The target is a VWA domain-containing protein from Acidobacteriota, and the sequence shown may be a single domain of it.

Target sequence: MGASLGLIALSLLLATTERAVAVVQAPDSPVRLEKLKILSTDDAPPVLIYAATNLTDNELEQFTVTVFVFNREGRLKARQVAPGRRTLEARGTKYSAMVLDVGAIDATDTFMAGVDQAQRAGSEQWWRSDLRTLAEEAAKRSLSLKPVA

The binder is an antibody Fv, numbered sequentially along each chain.

Starting design: VH: DVQLQESGPSLVKPSQTLSLTCSVTGDSIRNQAWSWIRKFPGNRLEYMGYVDLVGYTYYNPSLKSRISITRDTSKNQYYLDLNSVTTEDTATYYCANKSGSYWGQGTLVTVSA VL: DIVLTQSPATLSVTPGNSVSLSCRASQSIKYNLHWYQQKSHESPRLLIKYKKTLQSGIPSRFSGSGSGTDFTLSINSVETEDFGMYFCQQSASFPPTFGGGTKLEIK

Co-folded model of the target and the binder:
Amino acid sequence: MGASLGLIALSLLLATTERAVAVVQAPDSPVRLEKLKILSTDDAPPVLIYAATNLTDNELEQFTVTVFVFNREGRLKARQVAPGRRTLEARGTKYSAMVLDVGAIDATDTFMAGVDQAQRAGSEQWWRSDLRTLAEEAAKRSLSLKPVA
Amino acid sequence: DVQLQESGPSLVKPSQTLSLTCSVTGDSIRNQAWSWIRKFPGNRLEYMGYVDLVGYTYYNPSLKSRISITRDTSKNQYYLDLNSVTTEDTATYYCANKSGSYWGQGTLVTVSA
Amino acid sequence: DIVLTQSPATLSVTPGNSVSLSCRASQSIKYNLHWYQQKSHESPRLLIKYKKTLQSGIPSRFSGSGSGTDFTLSINSVETEDFGMYFCQQSASFPPTFGGGTKLEIK
């Protein structure tokens, strides 16, 4: 009984891993993402967790987070956009989670995330940024900086 | 409480464009990704495509350049256009959110001369 | 495209008995398998996402299991409201694809 319980506990611990996520962000973004990590298992879709901070003096009604998945060669495999927490107070921070629906993921895949649009409370105007170009350029720089020894 | 309702013609002639509207209530269409799915006679389902929260579209390659999915955030509606239809496009068309948790009731579109 | 093969095509059951519905994928899809129910004249209803995650409002008599290419939807103690069509769907590779369905009918 004790040995069986120990093996079960070890199996549950090994079923969850953390994957690093790089931040890709436009310089003028009204929201900063921090403390990003992806929690994954063999048996369920990964979950991105993050903190989002409103960098402005205005309440944000909503914003979106985009996750990019790159293969080991730095080519884009998948992209997913999802809403962040609604009603992000001026200078405030909210924690959130996002289930990743990005298809099949390999152990060598890498991840980037950023905020690509936001709406100020009481406004129909949206701040927008094209994160795909920034992410692809960041992926290229990562490959070109590989140390030789 | 999110609700979806398809609308459009029930009969379309071959070679014409099939155009459908999905009206969404209970949430802004800016807050989700939205799909079109169709069910052929004989219970075969086909995923047609979706539009994401920022307006990018993703289409089933089997429909190639015949399909267009657009949205109007001011009307809280999104749309399907399927060009150059044939009788093989006869199906019940559903709008749904991408996660599959909300579906419209479906609308039968018959393509016949 | 990833092909999903559902079996059996029709499953007859007396209410109160338990059943299992099979879905097989043409290649590994890991956990990216979802289950829908569709009754006559109704829209599809999502039951299970990601192989085993029961959706809100779905009775606990429904459960999902499997791995890789072989997946099962189980219904413990079938109730009369459970009769209808059941479809599996994969999201591992775009476009998502559906199985051909299993009709669950009263014996």
């Amino acid at each position: 009984m004790g040995a069986s319980l120990g093996l079960i506990a070890l199996s549950l611990l090994l079923a969850t891993t953390e994957r690093a996520v790089a931040v890709v962000q436009a310089p003028d973004s009204p929201v900063r993402l921090e403390k990003l990590k992806i929690l994954s298992t063999d048996d369920a879709p990964p979950v991105l967790i993050y903190a989002a901070t409103n960098l402005t003096d205005n309440e944000l009604e909503q914003f979106t987070v985009t996750v990019f998945v790159f293969n080991r060669e730095g080519r884009l495999k998948a992209r997913q956009v999802a809403p962040g927490r609604r009603t992000l107070e001026a200078r405030g921070t909210k924690y959130s989670a996002m289930v990743l629906d990005v298809g099949a993921i390999d152990a060598t895949d890498t991840f980037m995330a950023g905020v690509d649009q936001a709406q100020r409370a009481g406004s129909e105007q949206w701040w927008r940024s094209d994160l795909r170009t920034l992410a692809e350029e960041a992926a290229k720089r990562s490959l070109s900086l590989k140390p030789v020894a | 409480d999110v609700q979806l309702q398809e609308s459009g013609p029930s009969l379309v002639k071959p070679s014409q464009t099939l155009s459908l509207t999905c009206s969404v209530t209970g949430d802004s269409i800016r807050n989700q990704a939205w799909s079109w799915i169709r069910k052929f006679p004989g219970n075969r389902l086909e995923y047609m495509g979706y539009v994401d929260l920022v307006g990018y579209t993703y289409y089933n390659p089997s429909l190639k350049s015949r399909i267009s999915i657009t949205r109007d955030t001011s009307k809280n509606q999104y749309y399907l256009d399927l060009n150059s239809v044939t009788t093989e496009d006869t199906a019940t068309y559903y709008c749904a959110n991408k996660s599959g948790s909300y579906w419209g009731q479906g609308t039968l579109v018959t393509v016949s001369a | 495209d990833i092909v999903l093969t559902q079996s059996p095509a029709t499953l007859s059951v007396t209410p109160g008995n338990s059943v299992s519905l099979s879905c097989r994928a043409s290649q590994s899809i890991k956990y990216n398998l979802h289950w829908y129910q569709q009754k006559s004249h109704e829209s599809p209803r999502l039951l299970i996402k990601y192989k085993k995650t029961l959706q809100s409002g779905i009775p606990s008599r429904f459960s999902g299991s499997g791995s890789g290419t072989d997946f099962t939807l189980s219904i413990n103690s079938v109730e009369t409201e459970d009769f209808g069509m059941y479809f599996c769907q994969q999201s591992a590779s775009f476009p998502p694809t559906f199985g051909g369905g299993t009709k669950l009918e009263i014996k």

The site combines a strand surface around target Arg79, Val81 and Pro83 with loops bearing Asp43, Pro45, Asp101 and Trp126. In the starting design, the heavy chain covers the strands and reaches Trp126, the light chain faces the loop around Asp43, and both meet Asp101. All structures and effects described here are computed, and remain unverified by experiment.

With heavy-chain Val54Thr in CDR-H2, predicted affinity increases. Valine rests against target Val81 and Gln117, whereas threonine keeps the Val81 contact and hydrogen-bonds to Arg79. The gain plausibly comes from adding a hydroxyl while preserving the small, branched shape. This variant becomes the running best.

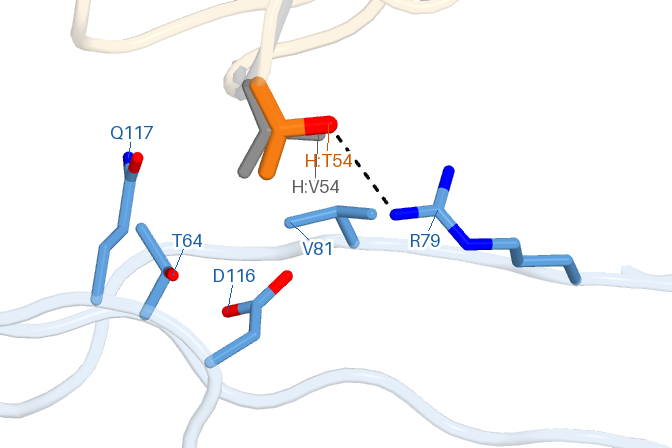
Heavy-chain Val54Thr is shown near target Arg79, Val81 and Gln117, with the old side chain gray, the new one orange and target residues blue. Only one of the repeated predictions is pictured each time, with dashes for its possible hydrogen bonds; the text follows the consensus of the predictions, so the two can differ.

Were the binder to take on light-chain Tyr50Leu in CDR-L2, the expected result would be a loss of binding. Tyrosine lies against target Pro45 and hydrogen-bonds to Asp101. Leucine touches both without that bond, and the binder adopts a different pose. A broad aromatic face may suit this surface better, and tyrosine stays.

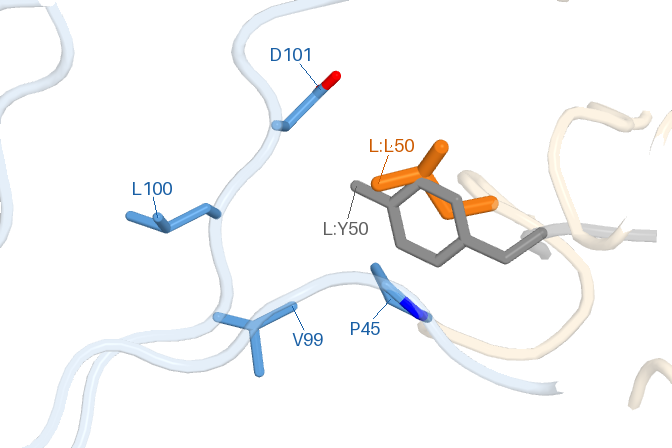
Light-chain Tyr50Leu is shown with target Pro45, Val99 and Asp101.

Under light-chain Tyr31Lys in CDR-L1, modelled affinity moves sharply downward. The tyrosine covers target Asp43, Ala44 and Pro45, while lysine instead hydrogen-bonds to the backbone of Thr41 and Ala44. The salt bridge from light-chain Lys51 to target Asp43 disappears, as does the contact of heavy-chain Arg30 with target Trp126. Backbone bonds appear to be a poor exchange for the ring, and the variant is dropped.

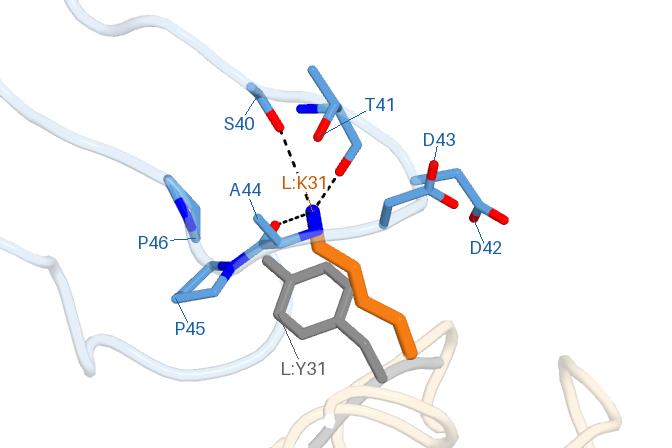
Light-chain Tyr31Lys is shown along the target loop from Ser40 to Pro46.

In the event of heavy-chain Leu53Val in CDR-H2, predicted affinity decreases. Leucine spans target Val81, Ala82 and Pro83, but valine reaches only Val81. The shorter side chain probably leaves part of this nonpolar patch uncovered, so leucine is retained.

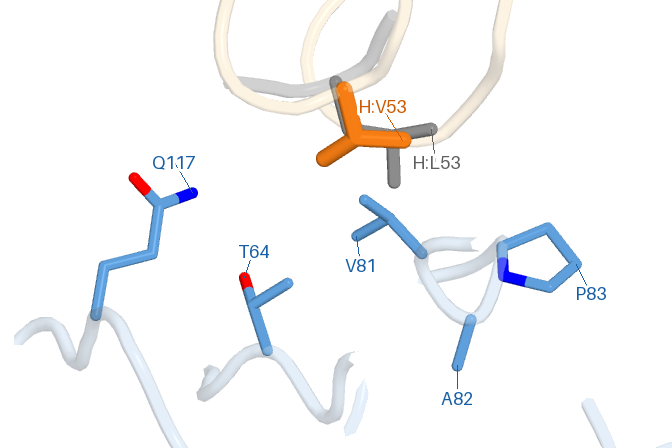
Heavy-chain Leu53Val is shown with target Val81, Ala82 and Pro83.

Were the binder to take on heavy-chain Arg30Trp + light-chain Tyr50Trp, computed binding would improve. In CDR-H1, Arg30 touches target Trp126 but lies near the like charge of Arg128; tryptophan contacts both without that repulsion. Light-chain Trp50 gives up the hydrogen bond to target Asp101 and lies across Pro45, Val99 and Asp101. Heavy-chain Leu53 also regains a contact with target Thr64. Charge relief and broader packing are both plausible causes, and neither substitution can be credited alone. Both enter the running best.

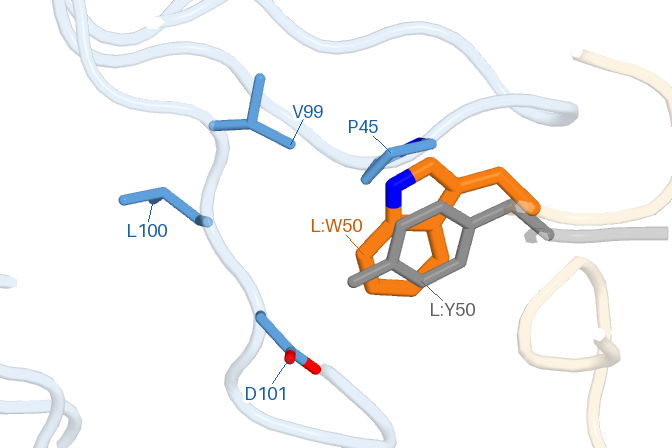
Light-chain Tyr50Trp is shown with target Pro45, Val99 and Asp101.

Under heavy-chain Asp52Arg in CDR-H2, predicted affinity falls steeply. The aspartate forms a salt bridge with target Arg79, whereas the arginine variant has no reliable bound arrangement from which to read contacts. A long, positive side chain facing Arg79 would likely be repelled. Aspartate stays.

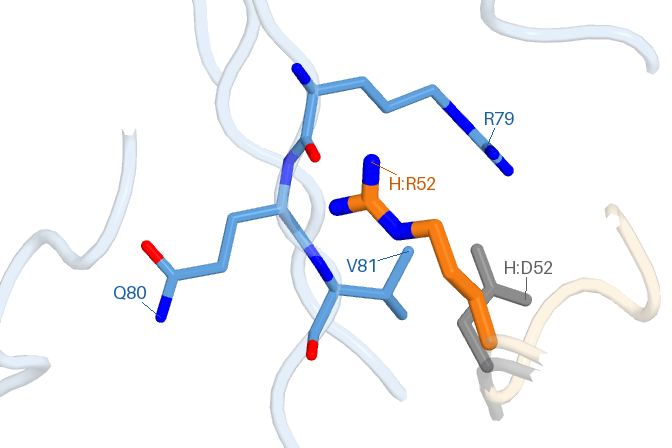
Heavy-chain Asp52Arg, laid onto the earlier design's pose, is shown with target Arg79, Gln80 and Val81.

With heavy-chain Tyr58Phe in CDR-H2, affinity will probably decrease, according to the model. Phenylalanine still touches target Arg79 but lacks the hydroxyl that hydrogen-bonds to it. A bond that heavy-chain Tyr56 makes to target Arg132 in the running best is also lost. The hydroxyl therefore seems useful, and tyrosine is kept.

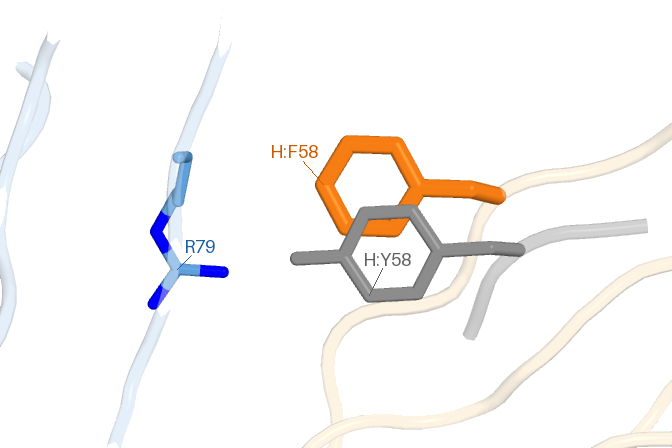
Heavy-chain Tyr58Phe is shown beside target Arg79.

Were the binder to take on heavy-chain Tyr102Glu in CDR-H3, little change in binding would be predicted. Neither residue makes a persistent contact with the target, which may explain why so different a side chain is tolerated. The running best is unchanged.

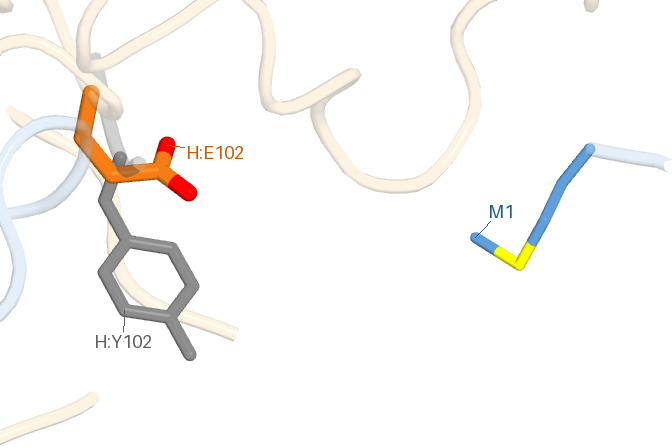
Heavy-chain Tyr102Glu is shown with target Met1.

Under light-chain Lys30Phe + Asn32Tyr in CDR-L1, computed affinity drops substantially. Lys30 only grazes target Asp42 and Ile105, and Asn32 only grazes Gly103 and Ala104. The new phenylalanine meets Ala104, and the tyrosine lies against Gly103 and bonds to its backbone. Further contacts form elsewhere, although light-chain Trp50 loses target Asp101. These largely added contacts do not explain the decline, and the two effects cannot be separated. Neither substitution is kept.

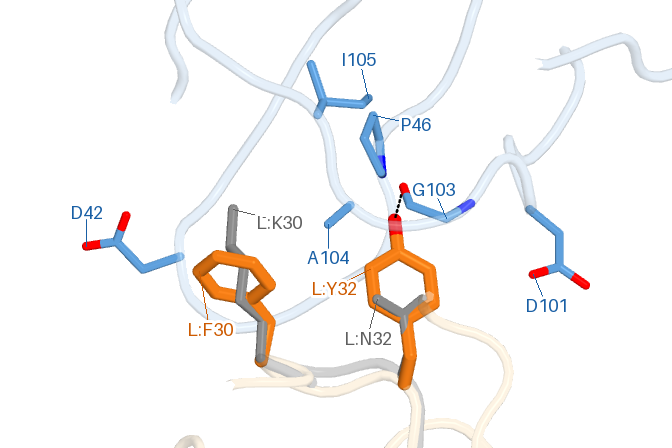
Light-chain Lys30Phe + Asn32Tyr is shown with target Asp42, Gly103, Ala104 and Ile105.

In the event of heavy-chain Trp30Glu + light-chain Tyr31Phe, predicted affinity decreases greatly. Glutamate gives up the tryptophan's packing with target Trp126 and Arg128, and scarcely reaches Arg128 despite the opposite charge. Phenylalanine preserves the tyrosine's contacts with target Asp43, Ala44 and Pro45 and adds Pro46. The contacts point toward loss of the tryptophan, but a cost from removing the tyrosine hydroxyl cannot be excluded. The pair is discarded.

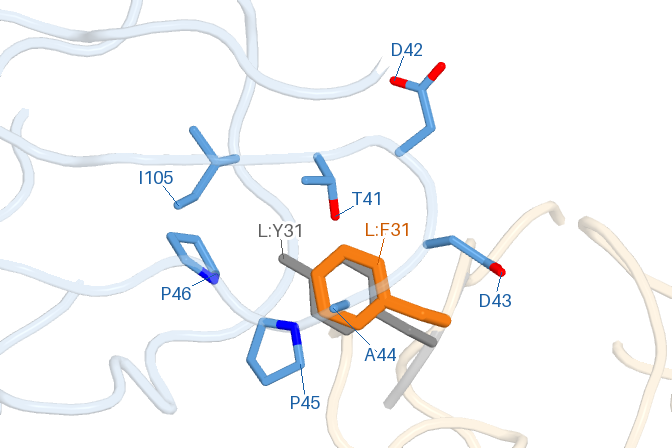
Light-chain Tyr31Phe is shown along the target loop from Thr41 to Pro46.

Were the binder to take on light-chain Tyr31Met, modelled binding would weaken. Methionine touches the same target residues, Asp43, Ala44 and Pro45, and light-chain Lys52 gains packing against Asp43. The contacts alone do not account for the loss, though a flexible chain may cover this loop less well than tyrosine's rigid ring. Tyrosine remains.

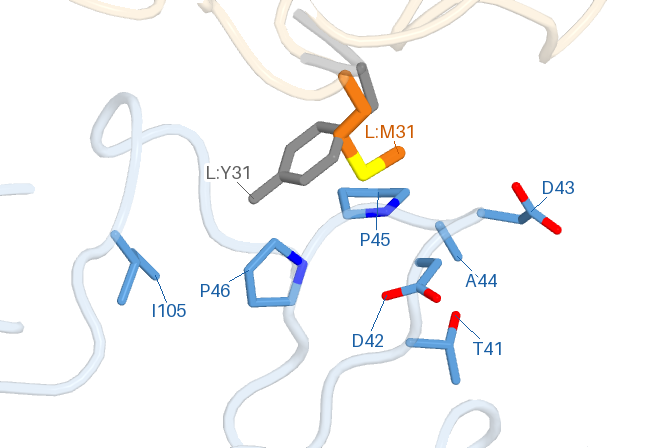
Light-chain Tyr31Met is shown with target Asp43, Ala44 and Pro45.

Under heavy-chain Asp52Gln, expected affinity moves far downward. The salt bridge to target Arg79 gives way to a hydrogen bond with its backbone. Heavy-chain Thr54 loses its own bond to Arg79, and heavy-chain Leu53 separates from target Thr64 and Pro83. Together with the arginine variant, this suggests that a short, negative side chain holds CDR-H2 in place. Aspartate is retained.

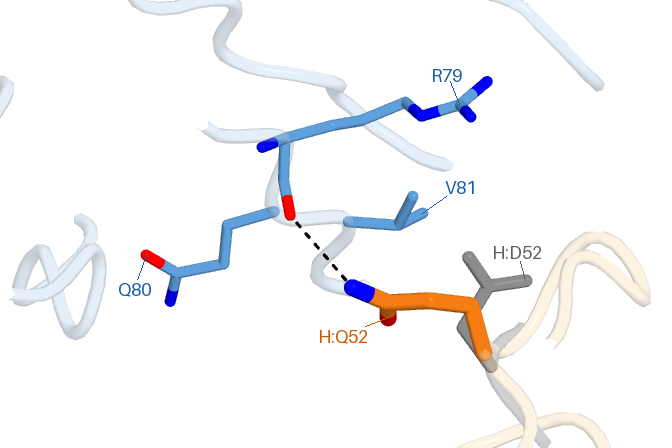
Heavy-chain Asp52Gln is shown with target Arg79, Gln80 and Val81.

With heavy-chain Asn31Arg in CDR-H1, predicted affinity increases. In the running best, the asparagine makes only marginal contact with target Gln62, Pro83 and Arg86. Arginine lies against Arg86 despite their like charges, and neighbouring heavy-chain Trp30 gains a contact with target Gln62. The contacts offer no clear explanation, although the loop may settle more favorably without asparagine. This variant becomes the running best.

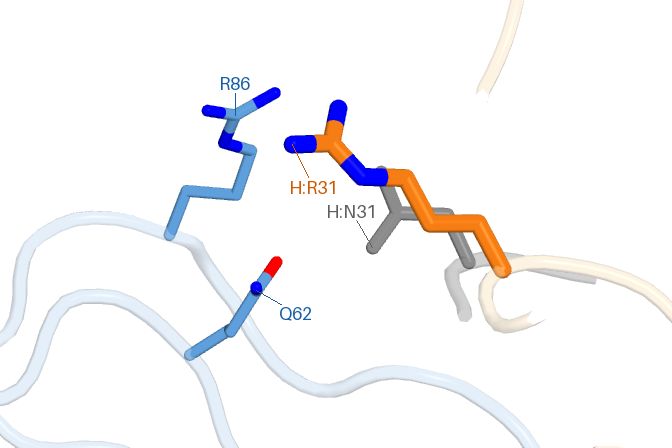
Heavy-chain Asn31Arg is shown with target Gln62 and Arg86.

Were the binder to take on heavy-chain Arg31Gly, computed binding would be about the same. Glycine removes both the packing and the charge repulsion at target Arg86, leaving a faint contact with Pro83. The two effects may cancel, and the earlier gain seems not to require an arginine side chain. Arginine nevertheless stays in the running best.

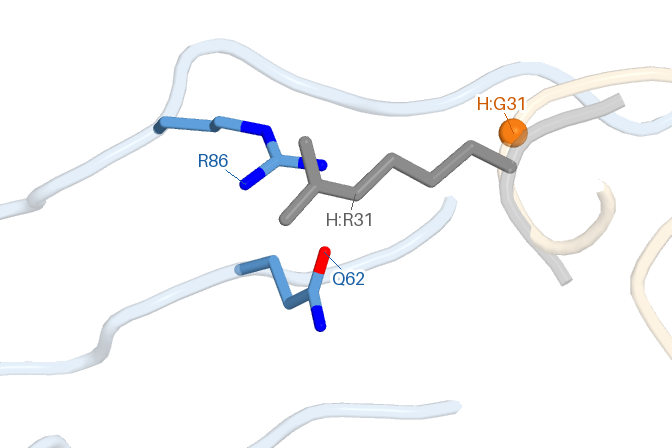
Heavy-chain Arg31Gly is shown with target Gln62 and Arg86.

Under heavy-chain Leu53Phe + light-chain Lys51Arg, modelled affinity falls markedly. Phenylalanine keeps the leucine's contacts with target Val81, Ala82 and Pro83 but loses Thr64, and heavy-chain Tyr56 no longer bonds to target Arg132. In CDR-L2, arginine preserves the lysine's salt bridge to target Asp43. A poor fit of the ring is the more evident explanation, but the pair does not isolate it. Neither substitution is carried forward.

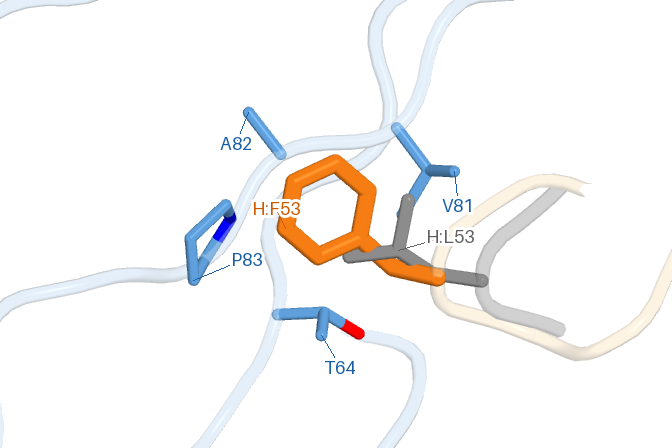
Heavy-chain Leu53Phe is shown with target Thr64, Val81, Ala82 and Pro83.

In the event of heavy-chain Leu53Tyr, predicted affinity decreases sharply. Tyrosine covers target Val81, Ala82 and Pro83 and adds a hydrogen bond to the Val81 backbone. As with phenylalanine, however, the target Thr64 contact and the bond from heavy-chain Tyr56 to target Arg132 are lost. With valine apparently too short and a ring apparently too bulky, leucine seems to match the available space, and it is kept.

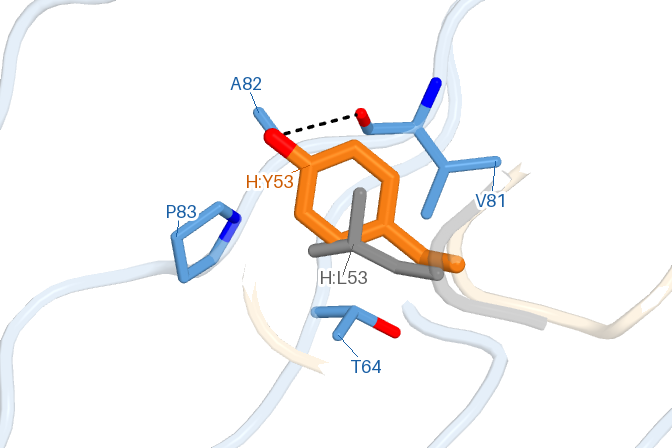
Heavy-chain Leu53Tyr is shown with target Thr64, Val81, Ala82 and Pro83.

Were the binder to take on heavy-chain Thr54Asn + light-chain Asn32Tyr, a large loss of binding would be expected. At position 54, asparagine still touches target Val81 but trades the hydrogen bond to Arg79 for bonds to Asp116 and Gln117. Light-chain Tyr32 replaces a glancing contact with packing against target Gly103 and Ala104 and a bond to the Gly103 backbone. Other backbone bonds form, but heavy-chain Leu53 loses target Thr64 and heavy-chain Tyr56 loses target Arg132. Tyr32 occurs in two strongly disfavored pairs, which makes it suspect without establishing it as the cause. The running best is unchanged.

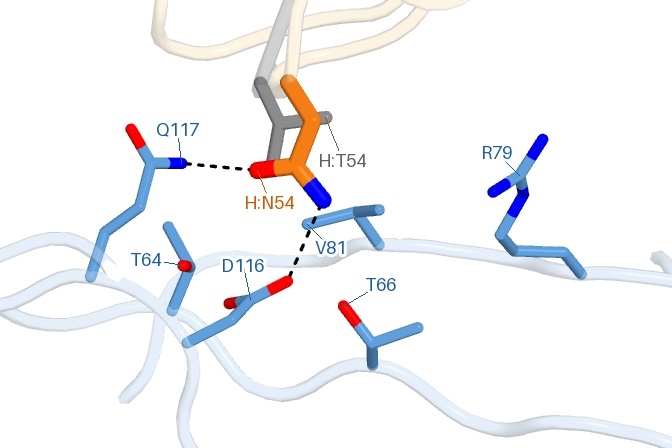
Heavy-chain Thr54Asn is shown with target Arg79, Val81, Asp116 and Gln117.

The best design overall carries heavy-chain Arg30Trp + Asn31Arg + Val54Thr and light-chain Tyr50Trp. It is predicted to bind far better than the starting design, and its interface is modelled with confidence.

Final design: VH: DVQLQESGPSLVKPSQTLSLTCSVTGDSIWRQAWSWIRKFPGNRLEYMGYVDLTGYTYYNPSLKSRISITRDTSKNQYYLDLNSVTTEDTATYYCANKSGSYWGQGTLVTVSA VL: DIVLTQSPATLSVTPGNSVSLSCRASQSIKYNLHWYQQKSHESPRLLIKWKKTLQSGIPSRFSGSGSGTDFTLSINSVETEDFGMYFCQQSASFPPTFGGGTKLEIK

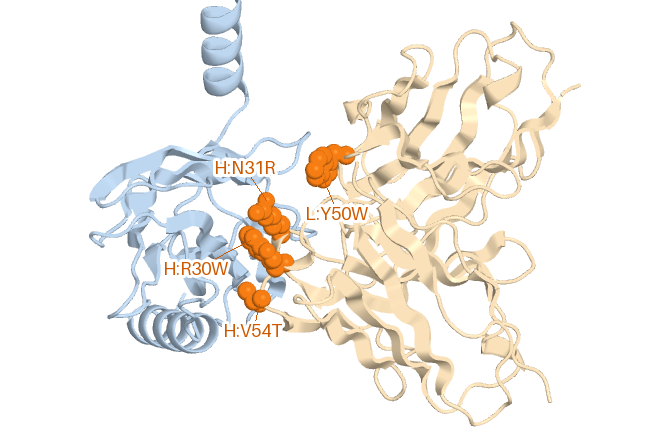
The whole final complex is shown with the target pale blue, the binder pale orange and the side chains that differ from the start as orange spheres.

For this target, the predictions favor a heavy chain that surrounds target Arg79 with an acid at position 52 and hydroxyls at positions 54 and 58. They favor a medium-sized aliphatic side chain, leucine, at heavy-chain 53, over target Thr64 and Val81 to Pro83. Near target Pro45 they favor aromatic residues: tyrosine at light-chain 31 and tryptophan at light-chain 50, the latter supported only jointly with heavy-chain Trp30 against target Trp126. The final model also retains salt bridges from light-chain Lys51 and Lys52 to target Asp43 and from heavy-chain Lys98 to target Asp101, though none is tested alone. Heavy-chain 31 accepts arginine or glycine, and heavy-chain 102 tolerates glutamate.

The predictions disfavor removing or reversing the charge at heavy-chain 52, shortening heavy-chain 53 or making it aromatic, and placing flexible chains at light-chain 31 or leucine at light-chain 50. Added bulk at light-chain 30 and 32 warrants caution. New hydrogen bonds repeatedly accompany weaker predicted binding when existing contacts are lost, so the preferred designs preserve the fit around target Arg79 and Pro45.